Fitting a small helical binder to the histidine phosphotransferase ChpT

A protein surface that mixes hydrocarbon with charge poses a double problem: a partner must cover the nonpolar side chains closely while leaving the polar groups with water or something else to pair with. The target here, a ChpT C-terminal domain-containing protein from Paracoccaceae, presents such a surface, built mostly from helices. The binder is a 69-residue miniprotein with three helices. Every structure and outcome described here is computed, and none is measured.

Target sequence: MTLDTTRITQAELAHLLGSRLCHDLVSPLGAIGNGVELLEMSPEFPGIGASPELKLIAESVAAARARIQLFRVAFGQAQGEQRMSRAGLAQLLDGIANQGRLRIDLEAEGDFARVELRMIMLAIMCLESALPWGGAITVLHDGGRWRLVGQADRVKQDAALWAWLGGDAPRPPAPSEVHFALLAQALAAANRQPSWDLDDKGAEIAF

Starting binder: SLLEEFKNKMRKLPSYIDEELINDLFDLMADMGDFFDEDEKKELKKFRKEFIKEFRKKMKKRFQKIINR

Folding the sequences together gives this model.
């Protein structure tokens, strides 16, 4: 069964994605600019130790590149028989986790199809939305089924938003929520049946 | 539109952003080809070519200025 496209059009998705990308990329790019400006105004001795300005630049570049790679995997077209190694996936997840808010543990083996990576990354973005105050995500692959388990002291509940995964659409997603519509679309295209659960201690997605 | 928002953001980037990050941003837009019609894909390719040409010209002038001081 294919996703019912009358819930959201490709034009609406493109608009939401444009707004999301502009918002999510502006901060790291601004921080890079600020770090460069500070170095130009305060030319300190670069060999004496890590200056705060150099550290800001390095962190900002790493954050920008990690976020871009996440977006390429999550929002980009899954083409051909592309695969990613476990080591490659672990590195991508470490880049996301090094933004300081979430710890992500990968407990799956083997290599992974690009289509599965899209669904995994989109699911991680959905869990990020439920864990805005931090937490941990464990990514498991058991019996041909992916299971992503988020744990936190505080969880943002939003049953209407999460209903998109099951084919309900009680409200349109905001730009910051576009990954819910995209995950639903990707799961439908892959003929995967999602399940999910949220409570005050965590959130879980399986597919 | 996604293309117009992207073009506007790229025009406002600080001039010292490196070429690798610029190429990563363009690669992201190319990977999202499902959200563009054929005219928009052509426009993106043209914009990328012109943008990188101007960026390299600015970098060449900056490097030459340092050498010639």
């Amino acid at each position: 069964m294919t996703l019912d496209t009358t819930r959201i059009t490709q034009a609406e998705l493109a608009h939401l994605l444009g707004s999301r990308l502009c918002h999510d990329l502006v901060s790291p790019l601004g921080a890079i600019g600020n770090g460069v400006e500070l170095l130009e105004m305060s030319p300190e001795f670069p060999g004496i130790g890590a200056s705060p300005e150099l550290k800001l630049i390095a962190e900002s570049v790493a954050a920008a590149r990690a976020r871009i790679q996440l977006f390429r995997v999550a929002f980009g077209q899954a083409q051909g028989e592309q695969r990613m190694s476990r080591a490659g996936l672990a590195q991508l997840l470490d880049g996301i986790a090094n933004q300081g808010r979430l710890r992500i543990d990968l407990e799956a083996e083997g290599d992974f199809a690009r289509v599965e990576l899209r669904m995994i990354m989109l699911a991680i973005m959905c869990l990020e939305s439920a864990l805005p105050w931090g937490g941990a995500i464990t990514v498991l692959h058991d019996g041909g089924r992916w299971r992503l388990v988020g744990q936190a002291d505080r969880v943002k509940q939003d049953a209407a938003l999460w209903a998109w995964l099951g084919g309900d659409a009680p409200r349109p997603p905001a730009p910051s929520e576009v990954h819910f519509a995209l995950l639903a679309q990707a799961l439908a295209a892959a003929n995967r049946q999602p399940s999910w659960d949220l409570d005050d201690k965590g959130a879980e997605i399986a597919f | 539109s996604l293309l117009e928002e992207f073009k506007n953001k790229m025009r406002k980037l600080p001039s010292y952003i490196d070429e690798e990050l610029i190429n990563d941003l363009f690669d992201l837009m190319a990977d999202m080809g499902d959200f563009f019609d054929e005219d928009e894909k052509k426009e993106l390719k043209k914009f990328r070519k012109e943008f990188i040409k101007e960026f390299r010209k600015k970098m060449k002038k900056r490097f030459q200025k340092i050498i010639n001081r």

Each mutant carries one or more replacements in the binder and is compared with the baseline, the best design up to that point.

With L21→I, predicted binding is essentially unchanged, and the starting design remains the baseline. The leucine, in helix 2, rests against target L29. Isoleucine keeps that contact and also reaches target V61 and R65, but the wider reach brings no evident benefit.

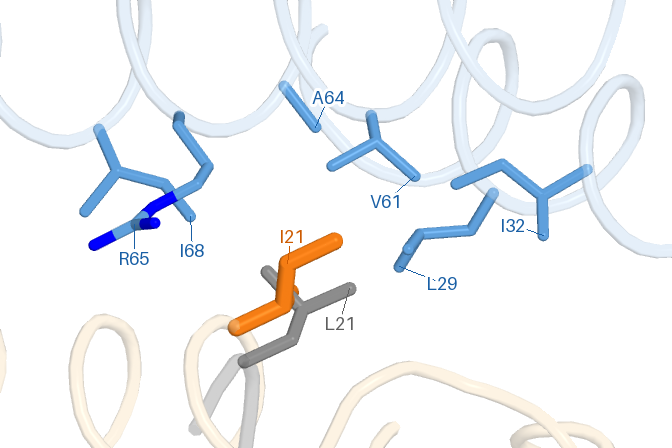
Binder L21→I, with the old side chain in gray, the new one in orange, and target residues including L29, V61 and R65 in blue. Only one of the repeated predictions is pictured each time, with dashes for its possible hydrogen bonds; the text goes by what most predictions agree on, which may be fewer bonds.

D34→Q is computed to be favorable and enters the baseline. The helix 2 aspartate touches target Q77 and hydrogen-bonds to it. Glutamine still lies against Q77, but the hydrogen bond gives way to a backbone one with target Q10. The gain may reflect this new link or the removal of a negative charge.

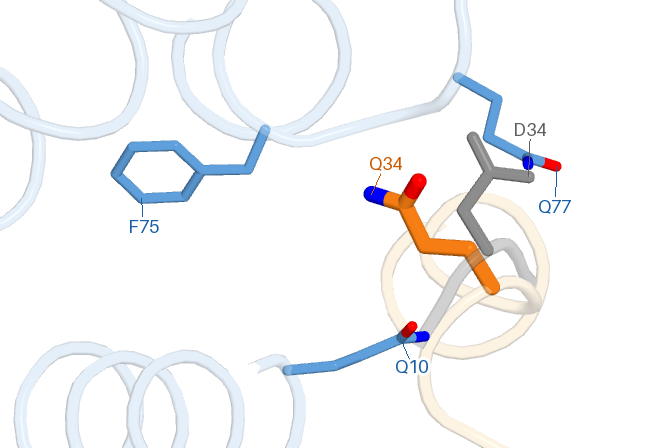
Binder D34→Q beside target Q10, F75 and Q77.

The mutant E5→Q + F35→Y + I66→L is expected to be a stronger binder, and all three replacements are kept. In helix 1, the glutamate only grazes the target, whereas glutamine hydrogen-bonds to target H15 and S19, backbone included, and covers G18. An amide can donate hydrogen bonds to backbone carbonyls, which a carboxylate cannot. In helix 2, tyrosine retains the phenylalanine's contacts with target L13, A14 and L17 but loses Q10. In helix 3, leucine meets target E40, where isoleucine has no steady partner. This mutant alone cannot apportion the credit.

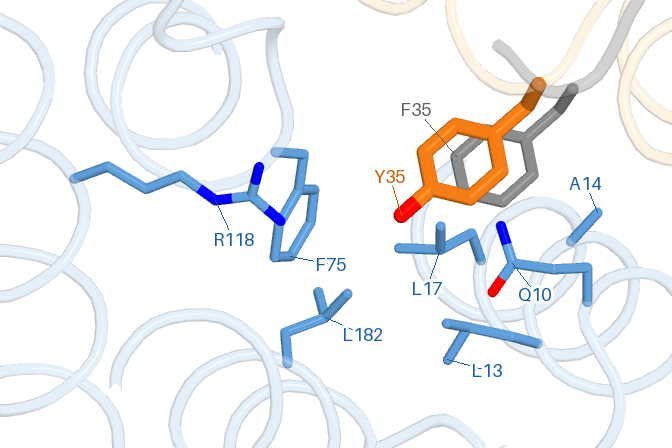
Binder F35→Y near target Q10, L13, A14 and L17.

For I17→R + E20→W + R62→K, predicted binding is much weaker, and the baseline stands. In the baseline, binder loop residue I17 lies on target L29 and I32, while binder E20 (helix 2) and R62 (helix 3) form salt bridges with target R65 and E40, respectively. The mutant cannot be placed reliably, so its contacts are unknown. Putting a charge on a nonpolar patch while disturbing ion pairs is a plausible cause.

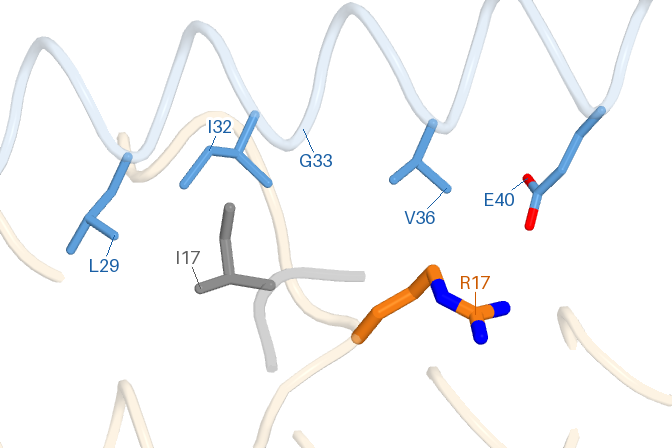
Binder I17→R, superimposed on the earlier design's pose, with target L29, I32, V36 and E40.

I17→Y + M32→H + L66→K is computed to be strongly unfavorable and is discarded. The replaced isoleucine contacts target L29 and I32, the helix 2 methionine contacts target L17, L21 and F75, and the leucine contacts target E40. No dependable bound arrangement emerges for the mutant. All three new side chains are more polar, which may spoil the nonpolar packing, though none can be blamed individually.

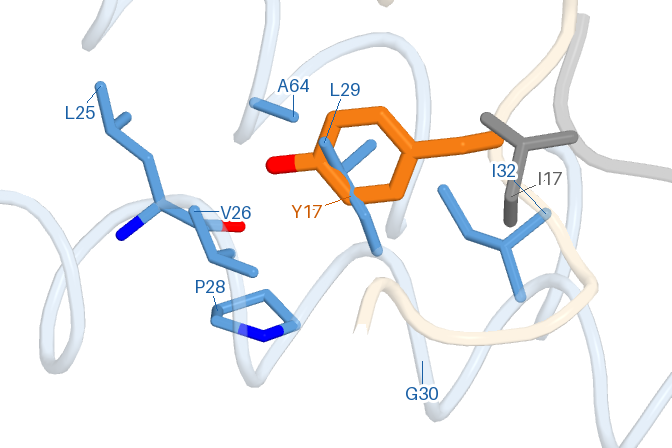
Binder I17→Y, overlaid on the earlier design's pose, with target V26, L29 and I32.

The reversion Y35→F is computed to be neutral, so tyrosine stays. Either ring sits against target L13, A14 and L17. The hydroxyl thus appears dispensable, and the earlier gain from three replacements probably comes from binder Q5, L66 or both.

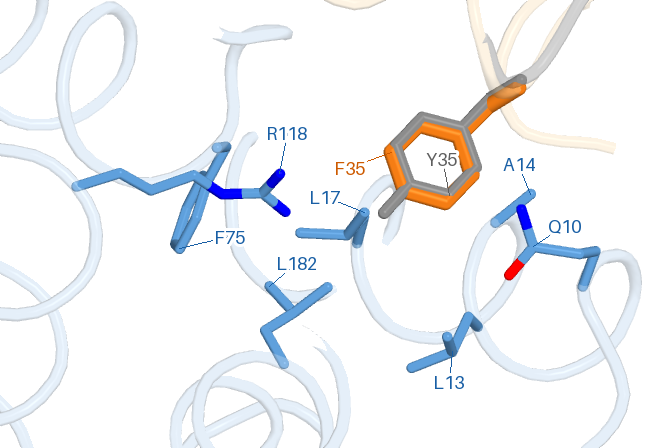
Binder Y35→F next to target L13, A14 and L17.

K9→F makes predicted binding stronger and is carried forward. The helix 1 lysine lies along target C22 and V26; phenylalanine keeps C22 and exchanges V26 for target L25 and L29. An aromatic ring likely suits this hydrophobic stretch better than a flexible chain ending in a charge. Elsewhere, binder Q5 settles against target H15 but loses its bond to the backbone of target S19, and the backbone bond from binder Q34 to target Q10 reappears.

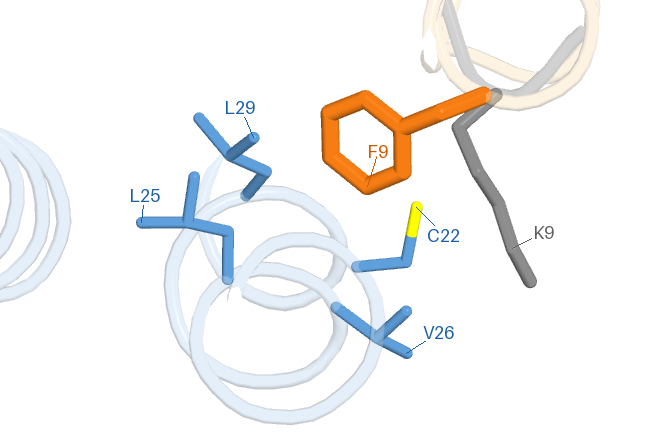
Binder K9→F among target C22, L25, V26 and L29.

D24→E leaves predicted binding about the same and is not adopted. From helix 2, both acids form a salt bridge with target R65 and touch I68. The longer glutamate also leans on the arginine, but the shared charge seems to matter more than the length.

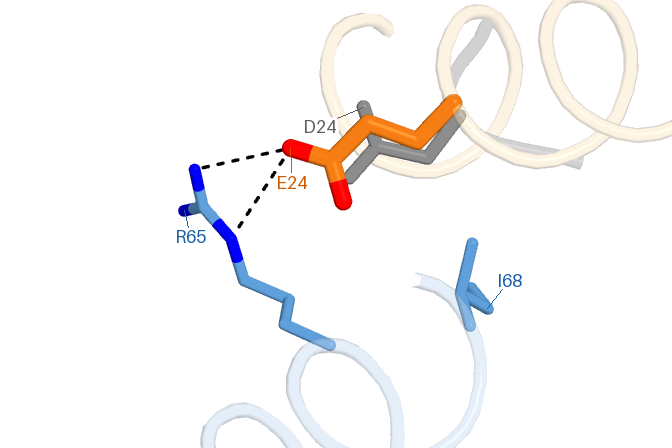
Binder D24→E with target R65 and I68.

The mutant P14→A + E20→D is expected to be a weaker binder and is set aside. The loop proline covers target G33, which alanine scarcely reaches. Likewise, the glutamate packs and pairs with target R65, while the shorter aspartate only brushes it. Binder L21 picks up contact with that arginine, but binder Q5 and Y35 lose their packing against target H15 and L13, respectively. Either shortened side chain could account for the decline.

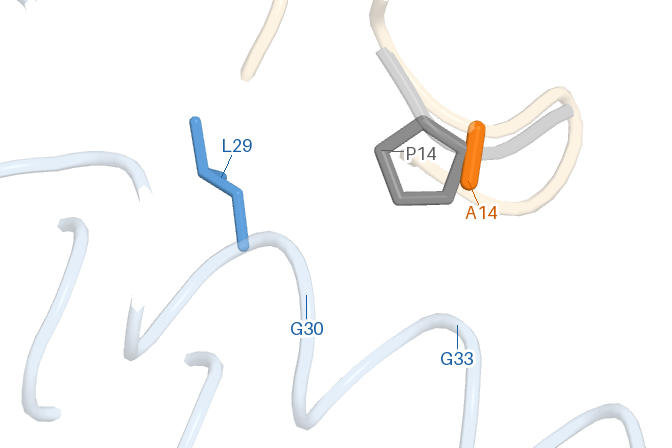
Binder P14→A opposite target L29, G30 and G33.

I17→M + L21→I is computed to be favorable, and the pair joins the baseline. Methionine touches the same target residues as its predecessor, L29 and I32. At binder position 21, leucine now contacts only target V61, whereas isoleucine spans L29, V61 and R65. Binder D27 gains a salt bridge with target R72, while binder Q34 loses its bond to target Q10 and Y35 its contact with target L13. Since L21→I alone is neutral in the starting design, the benefit may depend on the methionine, the combination or the changed surroundings.

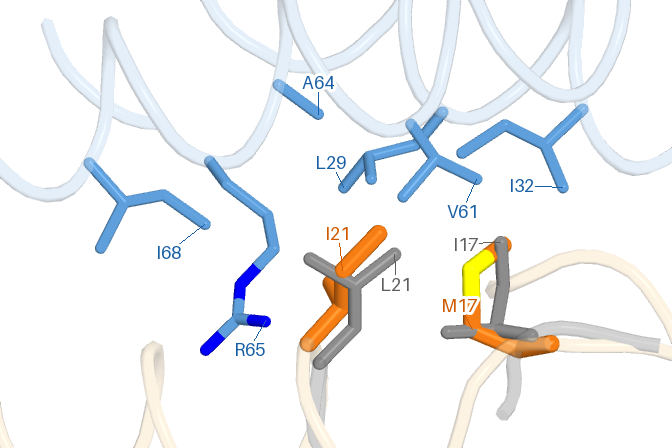
Binder I17→M + L21→I with target L29, I32, V61 and R65.

Predicted binding is weaker for F9→W + E20→T + M32→V, which is not retained. Tryptophan finds no partners beyond those of phenylalanine. Threonine cannot form the salt bridge with target R65 and hardly touches it, and valine holds target L17 and F75 but falls short of target L21. The ion pair between binder D27 and target R72 also disappears. New contacts from binder Q34 to the backbone of target F75, and from binder R69 to target E40, evidently do not compensate.

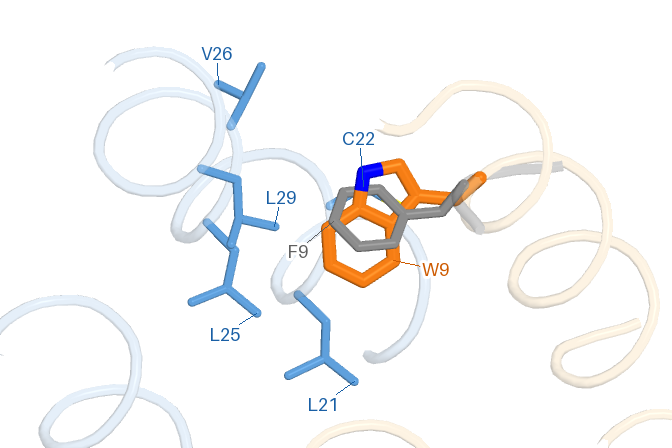
Binder F9→W near target C22, L25 and L29.

L2→W + D18→V is computed to be unfavorable, leaving the baseline in place. In helix 1, tryptophan extends the leucine's contact with target A14 to target G18 and L21. At loop position 18, aspartate and valine alike only skim target V61. The cost may lie farther away, since binder E20 and D27 lose their salt bridges with target R65 and R72, although binder Y35 regains target L13.

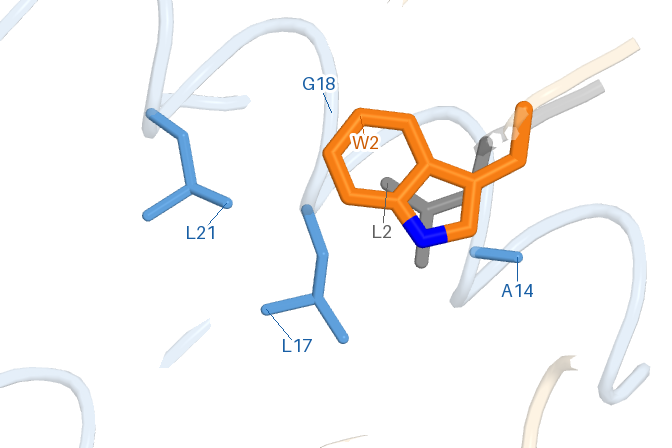
Binder L2→W beside target A14, G18 and L21.

With L28→I, the design is expected to be a much weaker binder, and leucine stays. Both isomers, projecting from helix 2, contact target L21, I68, F71 and R72. The only contact lost is between binder L66 and target F45, which hardly explains so large an effect. Branching next to the backbone may fit this site, or the helix itself, less well.

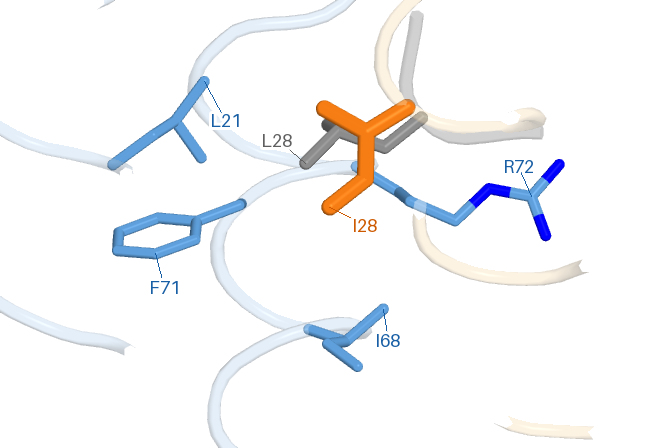
Binder L28→I among target L21, I68, F71 and R72.

L28→F weakens predicted binding and is also dropped. The ring keeps target L21, F71 and R72 but trades I68 for F75, while binder Y35 recovers target L13. Taken with the isoleucine result, this suggests that the site selects for shape as well as hydrophobicity.

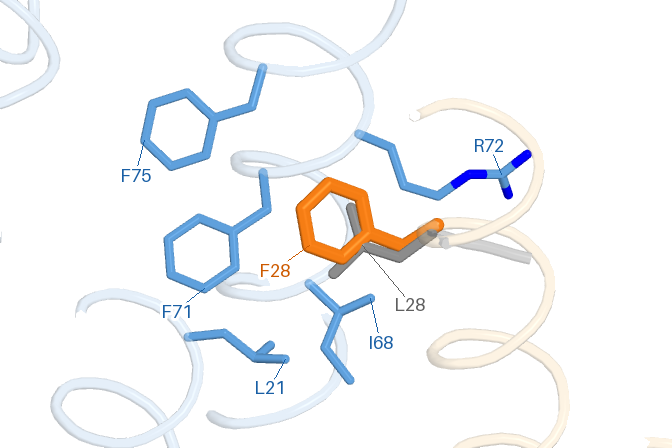
Binder L28→F with target L21, I68, F71, R72 and F75.

Y16→G + M17→I + D18→P is computed to be favorable and becomes the baseline. In this loop, glycine gives up most of the tyrosine's contact with target V36, isoleucine keeps target L29 and I32, and proline rests on target V61, which aspartate only skirts. Binder Q34 gains a hydrogen bond to the backbone of target F75. Meanwhile, binder L13 leaves target L29, and binder E20 loses its salt bridge with target R65, so that pair appears not to be essential. The flexibility of glycine and the constraint of proline may together improve the loop's fit, but their effects are not isolated.

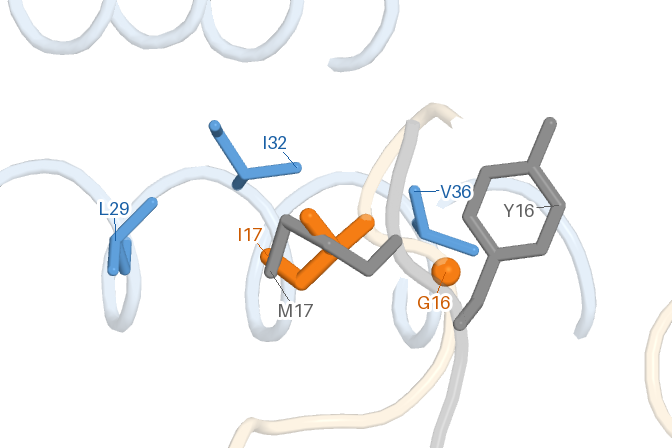
Binder Y16→G + M17→I near target L29, I32 and V36.

This baseline is the best design overall. It carries E5→Q + K9→F + Y16→G + D18→P + L21→I + D34→Q + F35→Y + I66→L, with position 17 back at isoleucine. Its interface is modelled with confidence, and its predicted binding is much stronger than that of the starting design.

Final binder: SLLEQFKNFMRKLPSGIPEEIINDLFDLMADMGQYFDEDEKKELKKFRKEFIKEFRKKMKKRFQKLINR

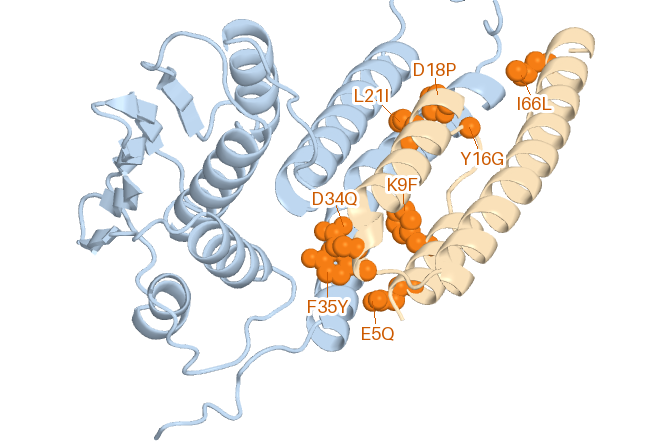
The whole final complex, with the target in pale blue, the binder in pale orange and the side chains that differ from the start as orange spheres.

Against this target, the predictions favor a closely fitted nonpolar core with polar partners around it. Binder helix 2 supplies much of that core: leucine at 28 against target L21, I68 and F71, methionine at 32 reaching target L17, L21 and F75, an aliphatic residue at 21, and phenylalanine or tyrosine at 35. Phenylalanine at binder position 9 and isoleucine or methionine at 17 cover the patch around target L29, and the preferred loop has prolines at 14 and 18 and glycine at 16.

Around the core, the favored design places an acid at binder position 24 opposite target R65, acids at 27 and 31 opposite target R72, and R62 and L66 beside target E40. Glutamines at binder positions 5 and 34 provide neutral hydrogen bonding. The predictions argue most directly against isoleucine or phenylalanine at 28. More tentatively, because the evidence comes from combined replacements, they discourage charged or polar residues at 17 and 32 and shorter side chains at 14, 20 and 32, and they offer no support for adding bulk with tryptophan.